Substitutions in a minibinder directed at Pcc1

The target is the KEOPS complex subunit Pcc1 from Sulfolobaceae.

Target sequence: MNITVEITYDTNYAKEISNSINVDNIDIPKGMNIDISHKENKIIIKISMEITEPRNVLTLRNTVDEILQHISTIEKTLTKLSP

Starting binder sequence: SNNGKEILIIFPLSPGGDLKIFIAISKNPKFEILGAEKVKDKDKKIMKEIIKFIKSKIVKVFKMAKLDISEKEKKEKIEEFKKLLDDLLDFLIN

The two are predicted to dock like this:
């Protein structure tokens, strides 16, 4: 089974956050593809992998958790610096 | 005030067993089931884990959206989405 997860996140800091989330700072599991981009005020995250057994979903969950945590942390920091 | 953030979860299923999951943290919440076929026995455990994964992200998505609604309303919306996902799982495997 092949799964694709697309997450879009509306933020005034889409360019800044997507640029700050360097794929090199996220350990990408083998067999997974991650694309993080931005368009206007949206961060666009595309994750794909092959799922052959239930525990593979845990790998997907952990990756999504890491990415969402990075977005949250960076957005909180940028919001504190805005007047 | 609401900065225009709402939660949109789109869960379209494609024939042939490939799965596409869309999660949008935006203004327009929508959940849609597209003519889904029942899941084959070999994939039922995987589908259960996928629904569990999606349910675990709803809470985080509502936190990140920072919607201008009460905690009571937020909790009610979360439980509503979880119930929809439970109903979807029942449809797909039964």

Nothing here rests on binding measurements; all structures and effects are predicted.

Relative to the starting sequence, F11→I is predicted to favor complex formation with the target. F11, in the binder's first strand, has no consistent target contact, whereas I11 rests against target I3. That residue initially meets L19 of the binder's second strand, so the β-branched isoleucine may help bring the first strand to the interface instead. This mutant becomes the parent sequence, the best design so far and the basis for further substitution.

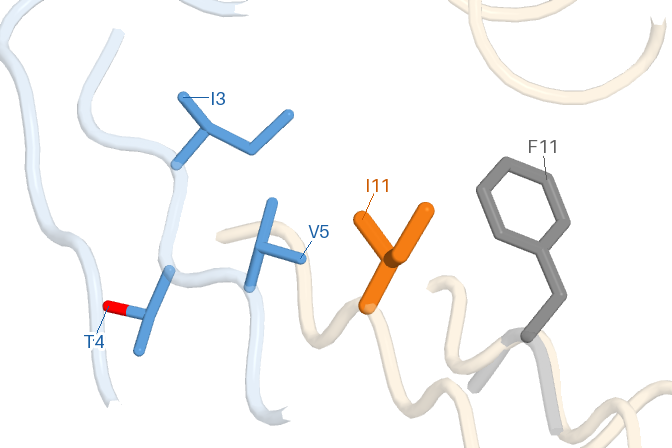
F11→I near target I3, T4 and V5, with the old binder laid onto the new pose, the old side chain in gray, the new one in orange and target residues in blue. Dashes in these pictures mark polar contacts in a single prediction; the text counts only contacts that most of the models share.

The binder is altered by F53→Q. Its predicted grip on the target is thereby greatly loosened. F53, in the binder's first helix, lies against target V5, L60, R61 and V64, while the mutant cannot be placed reliably on the target. A polar amide is probably a poor replacement for an aromatic ring on this largely nonpolar surface. The parent sequence is retained.

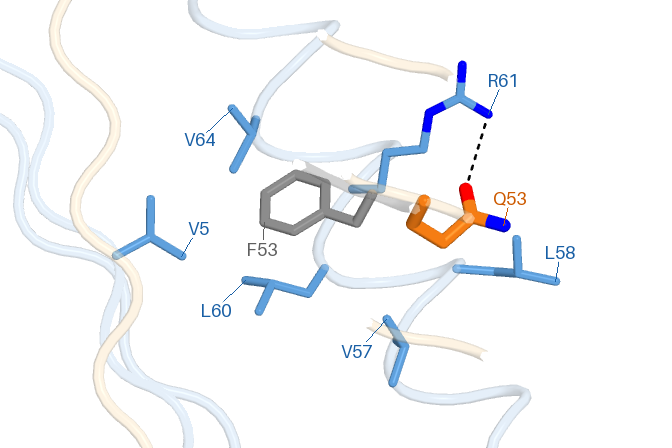
F53→Q with target V5, V57, L58, L60, R61 and V64.

Here D43→F sharply lowers predicted binding and is discarded. D43, in the binder's first helix, touches target M1, and with phenylalanine no dependable binding mode emerges. An aromatic ring might seem a natural partner for methionine, so this contact alone does not explain the loss.

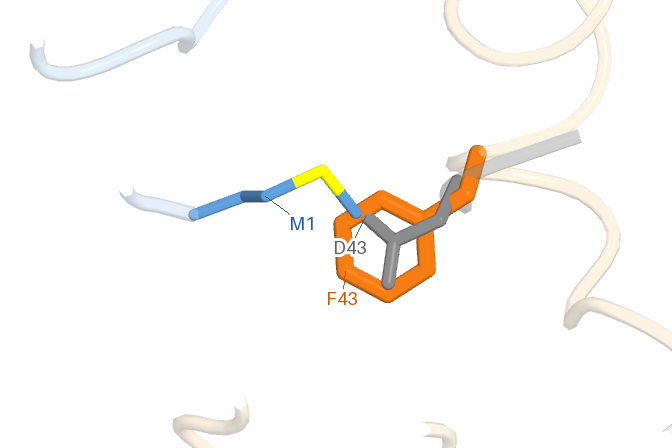
D43→F beside target M1.

Relative to the parent sequence, E49→D is predicted to strongly disfavor complex formation. E49 extends from the binder's first helix to target P54 and V57, whereas the mutant's position on the target is uncertain. Aspartate keeps the charge but loses a methylene group, which suggests that the aliphatic part of glutamate, or its greater helix propensity, is what matters. E49 is kept.

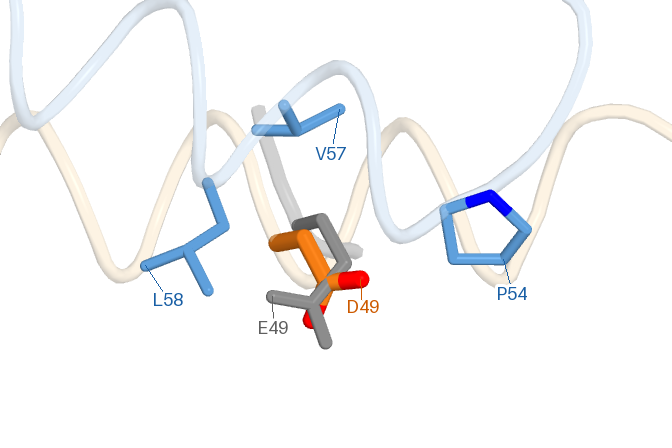
E49→D with target P54, V57 and L58.

The binder is altered by K5→E + F53→H. Its modelled grip becomes much looser, and neither substitution is kept. In the parent sequence, first-strand K5 forms a salt bridge with target E75, and F53 covers target V5, L60, R61 and V64. The mutant yields no well-defined complex. Charge reversal could repel target E75, and histidine offers a smaller, more polar ring, but the two effects cannot be separated.

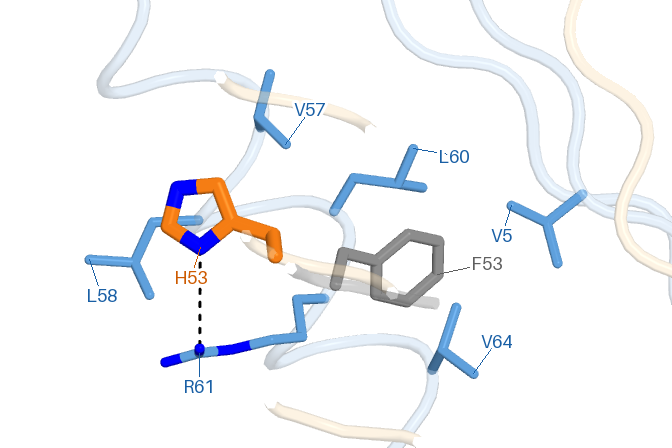
F53→H with target V5, V57, L58, L60, R61 and V64.

Here D43→I greatly lowers computed binding. The parent's aspartate sits against target M1, but the isoleucine mutant has no trustworthy placement. Since aromatic and branched aliphatic replacements both fare badly, this helix position may need a small or acidic side chain, possibly for the sake of the binder's own structure. D43 stays.

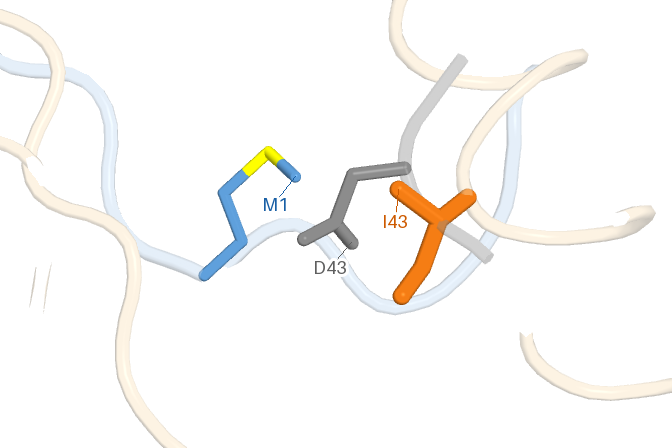
D43→I beside target M1.

Relative to the parent sequence, F53→L is expected to strongly disfavor complex formation. The phenylalanine contacts with target V5, L60, R61 and V64 give way to a complex too uncertain to interpret. Leucine is hydrophobic and suits a helix, so those properties appear insufficient, and the site probably calls for a broad, largely nonpolar ring. The parent sequence stands.

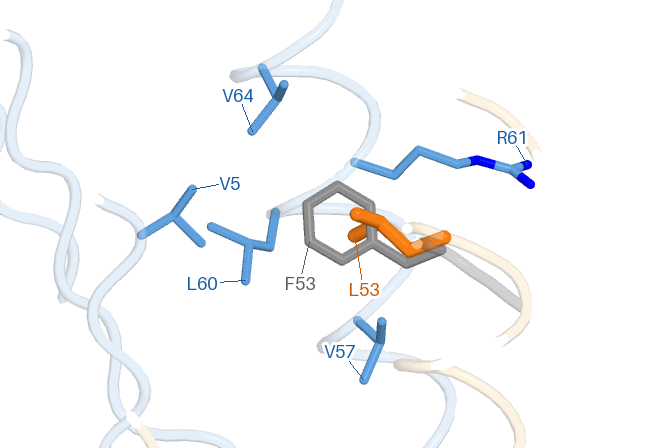
F53→L with target V5, V57, L60, R61 and V64.

The binder is altered by P12→Y. Its predicted grip on the target is thereby loosened, and the substitution is dropped. P12, in the binder's first strand, nestles against target T4, while tyrosine finds no lasting partner. The large ring may be unable to sit where the compact proline does.

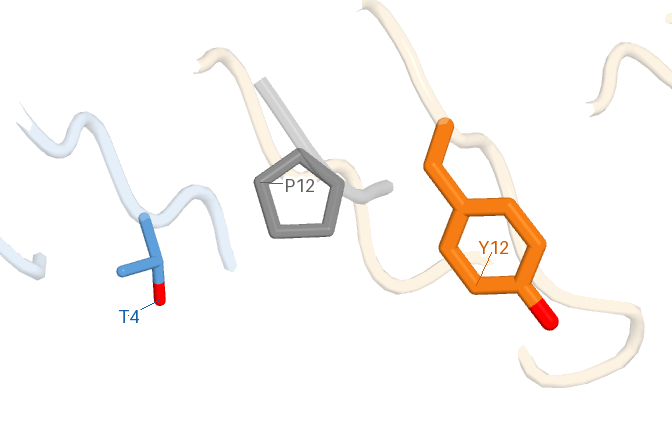
P12→Y beside target T4.

Here P12→T lowers predicted binding. Threonine also gives up the contact with target T4 without forming another. Because a small side chain shares the fate of a large one, bulk alone is an unlikely cause, and the shape or backbone restraint of proline may be what serves this position. P12 is retained.

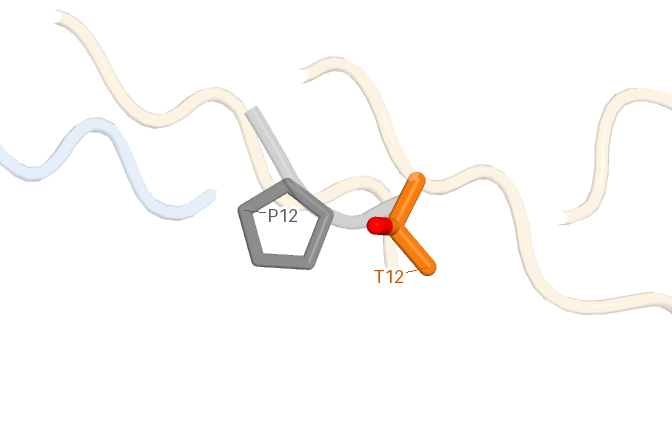
P12→T with the old binder laid onto the new pose and no target residue close enough to be drawn.

Relative to the parent sequence, A24→V + K57→L is predicted to strongly favor complex formation. In the binder's first helix, K57 forms a salt bridge with target D65 but also lies near the positive charge of target R61. L57 has neither interaction and only grazes target V5, I7, V64 and L68. Position 24, in the second strand, has no persistent target contact as either residue. Elsewhere, binder P12 gains a backbone hydrogen bond with target T4, binder S56 a hydrogen bond to target R61, and binder K60 a contact with target D65. Removing a charge beside a nonpolar patch may let the helix settle, and valine may stabilize its strand, but neither substitution is tested alone. Both enter the parent sequence.

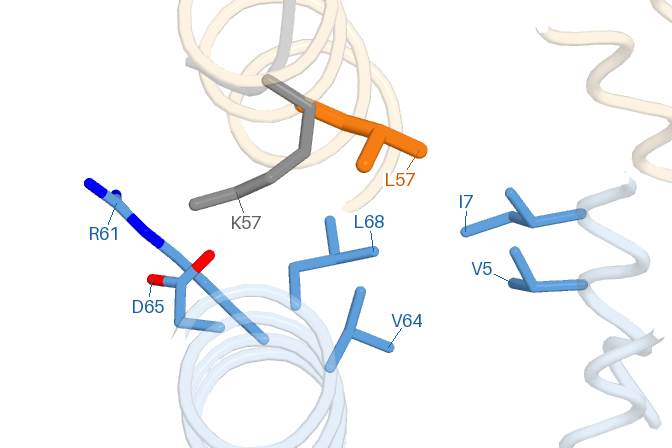
K57→L with target V5, I7, R61, V64, D65 and L68.

The binder is altered by F53→W. Its computed grip stays about as it was. Tryptophan covers target V5, L60, R61 and V64 just as phenylalanine does, consistent with a need for a large aromatic face. The first strand meanwhile changes register: the backbone of binder E6 pairs with target T8 instead of D10, binder L8 pairs with target E6, and binder G4 bonds to target D10. Binder K5 loses its hydrogen bond to target Y9 and its salt bridge with target E75. With no clear net benefit, F53 is kept.

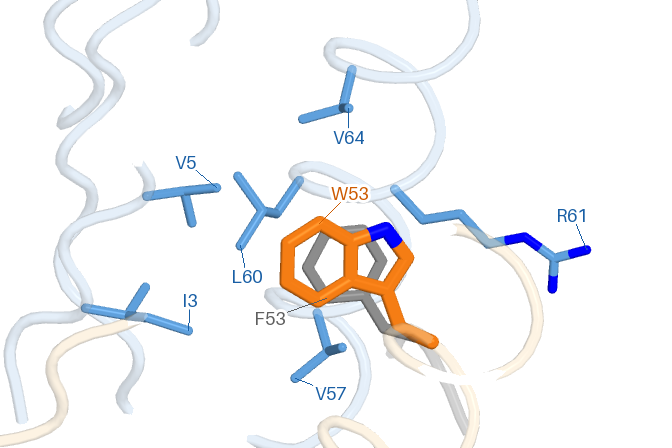
F53→W with target I3, V5, V57, L60, R61 and V64.

Here F31→M raises predicted binding. Neither residue makes regular contact with the target from this site in the binder's third strand, so the effect is presumably indirect, perhaps through packing within the binder. Binder E6 exchanges target D10 for T8 as its backbone partner, binder L8 pairs with target E6, and binder I9 comes to rest on target I3. Binder K5 gives up its polar links to target Y9 and E75. A similar register accompanies F53→W without benefit, so the register alone does not explain the gain. M31 is carried into the parent sequence.

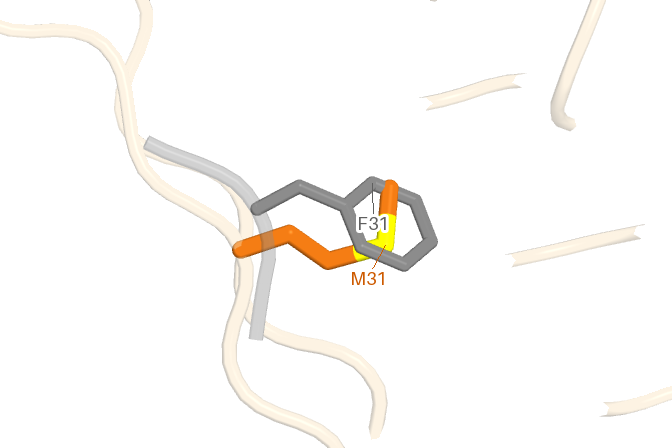
F31→M, with no target residue close enough to be drawn.

Relative to the parent sequence, I7→K is predicted to strongly disfavor complex formation. I7, in the binder's first strand, only brushes target E6, and K7 is similarly marginal against target T8 in a displaced pose. Binder I9 leaves target I3 and V5, and binder K5 leaves target Y9. New contacts of binder I46 with target M1, and of binder M64 with target Y9 and I71, apparently do not compensate. A charge at this position may disturb the seating of the strand, and I7 is retained.

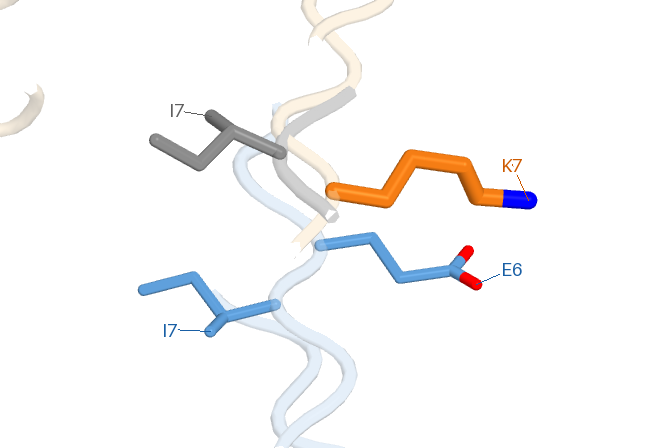
Binder I7→K with target E6 and I7.

The binder is altered by E6→D + E49→L. Its modelled grip is thereby loosened. L49 preserves the contacts with target P54 and V57, but D6 pairs its backbone with target D10 instead of T8, bringing like charges together. Binder L8 shifts from target E6 to T8, and binder I9 loses target I3 and V5, although binder I7 meets target Y9 and binder K5 regains its salt bridge with target E75. Repulsion and lost nonpolar contact are plausible causes, but a contribution from L49 cannot be excluded. Neither substitution is kept.

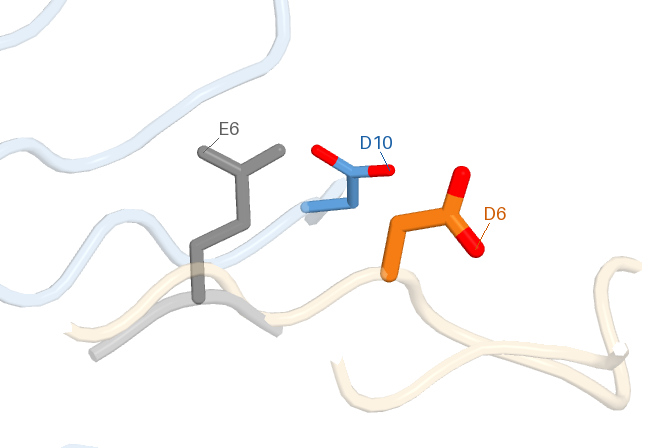
E6→D beside target D10, with the old binder laid onto the new pose.

Here E6→R keeps predicted binding roughly steady. Both binder residues hydrogen-bond to target T8 through the backbone, which probably explains why the side-chain charge can be reversed with so little effect. The parent sequence is unchanged.

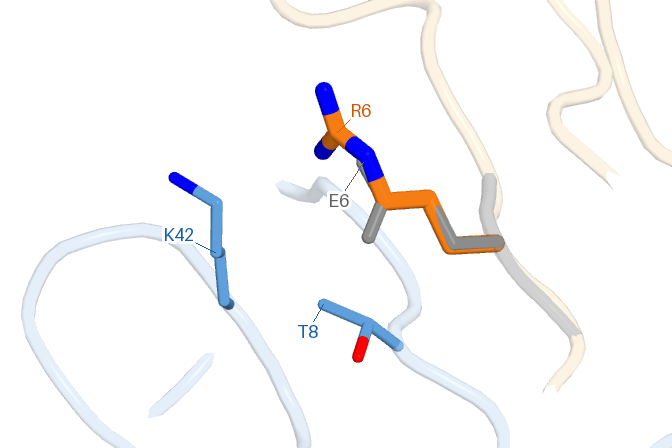
E6→R with target T8 and K42.

Relative to the parent sequence, I7→Y is expected to leave complex formation essentially unaffected. Tyrosine lies against target Y9 and D10, replacing the faint contact of isoleucine with target E6. The strand slides, so that binder L8 pairs with target T8 instead of E6, while binder K5 and E6 leave target Y9 and T8 for D10. The added contact of the uncharged ring may offset any cost of this shift. The substitution is not adopted.

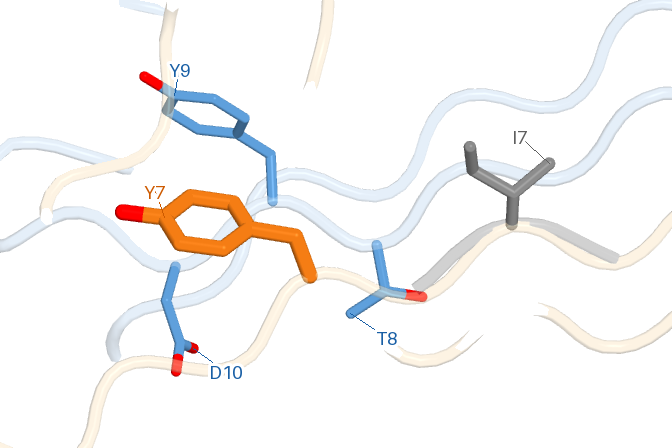
I7→Y with target T8, Y9 and D10, the old binder being laid onto the new pose.

The binder is altered by L8→K. Its predicted grip remains much as it was. Lysine keeps the backbone pairing that leucine makes with target E6 and adds no salt bridge, suggesting that this first-strand position contributes chiefly through its main chain. L8 is retained.

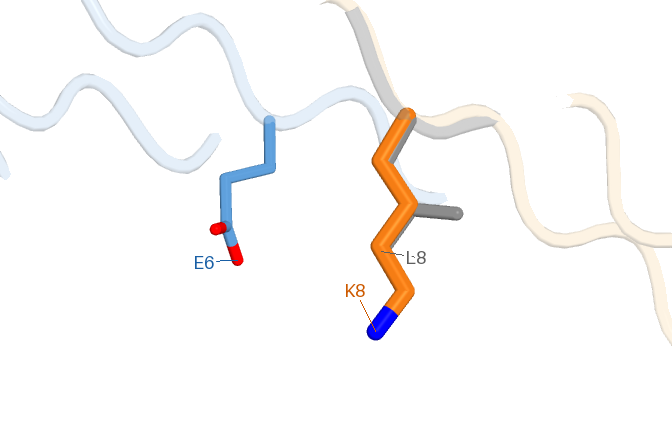
L8→K beside target E6.

The highest-ranked variant carries F11→I + A24→V + F31→M + K57→L. It is predicted to bind far better than the starting sequence, and its interface is modelled with confidence.

Final binder sequence: SNNGKEILIIIPLSPGGDLKIFIVISKNPKMEILGAEKVKDKDKKIMKEIIKFIKSLIVKVFKMAKLDISEKEKKEKIEEFKKLLDDLLDFLIN

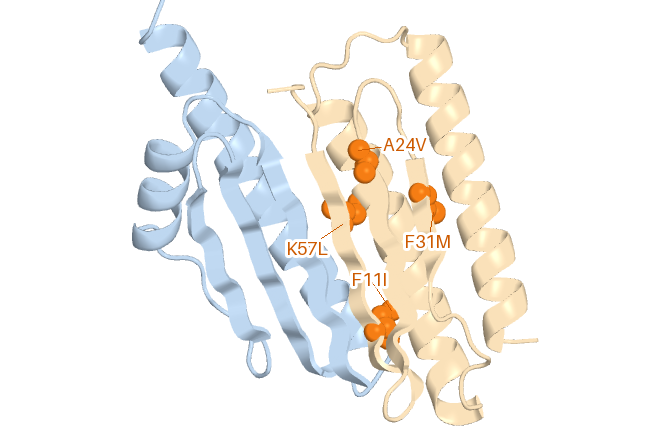
The whole final complex, with the target in pale blue, the binder in pale orange and side chains that differ from the start as orange spheres.

The predictions favor a binder that offers Pcc1 both a pairing strand and a helix with a largely nonpolar face. Along the strand, the backbones of binder E6, L8 and I10 pair with target T8, E6 and T4, respectively, and positions 6 and 8 tolerate long basic side chains. Binder I9 and I11 supply branched aliphatic surface to target M1, I3 and V5. Proline is preferred to tyrosine or threonine at position 12, and position 7 accepts isoleucine or tyrosine but not lysine.

On the helix, the predictions favor phenylalanine or tryptophan at position 53, facing target V5, V57, L60, R61 and V64, with binder I46, I50 and M64 extending the nonpolar contact. They also favor leucine over lysine at position 57, at least alongside V24, and methionine over phenylalanine at position 31, away from the interface. The helix substitutions they weigh against most clearly are glutamine or leucine at position 53, bulky hydrophobic replacements for D43, and the shortening of E49 to aspartate.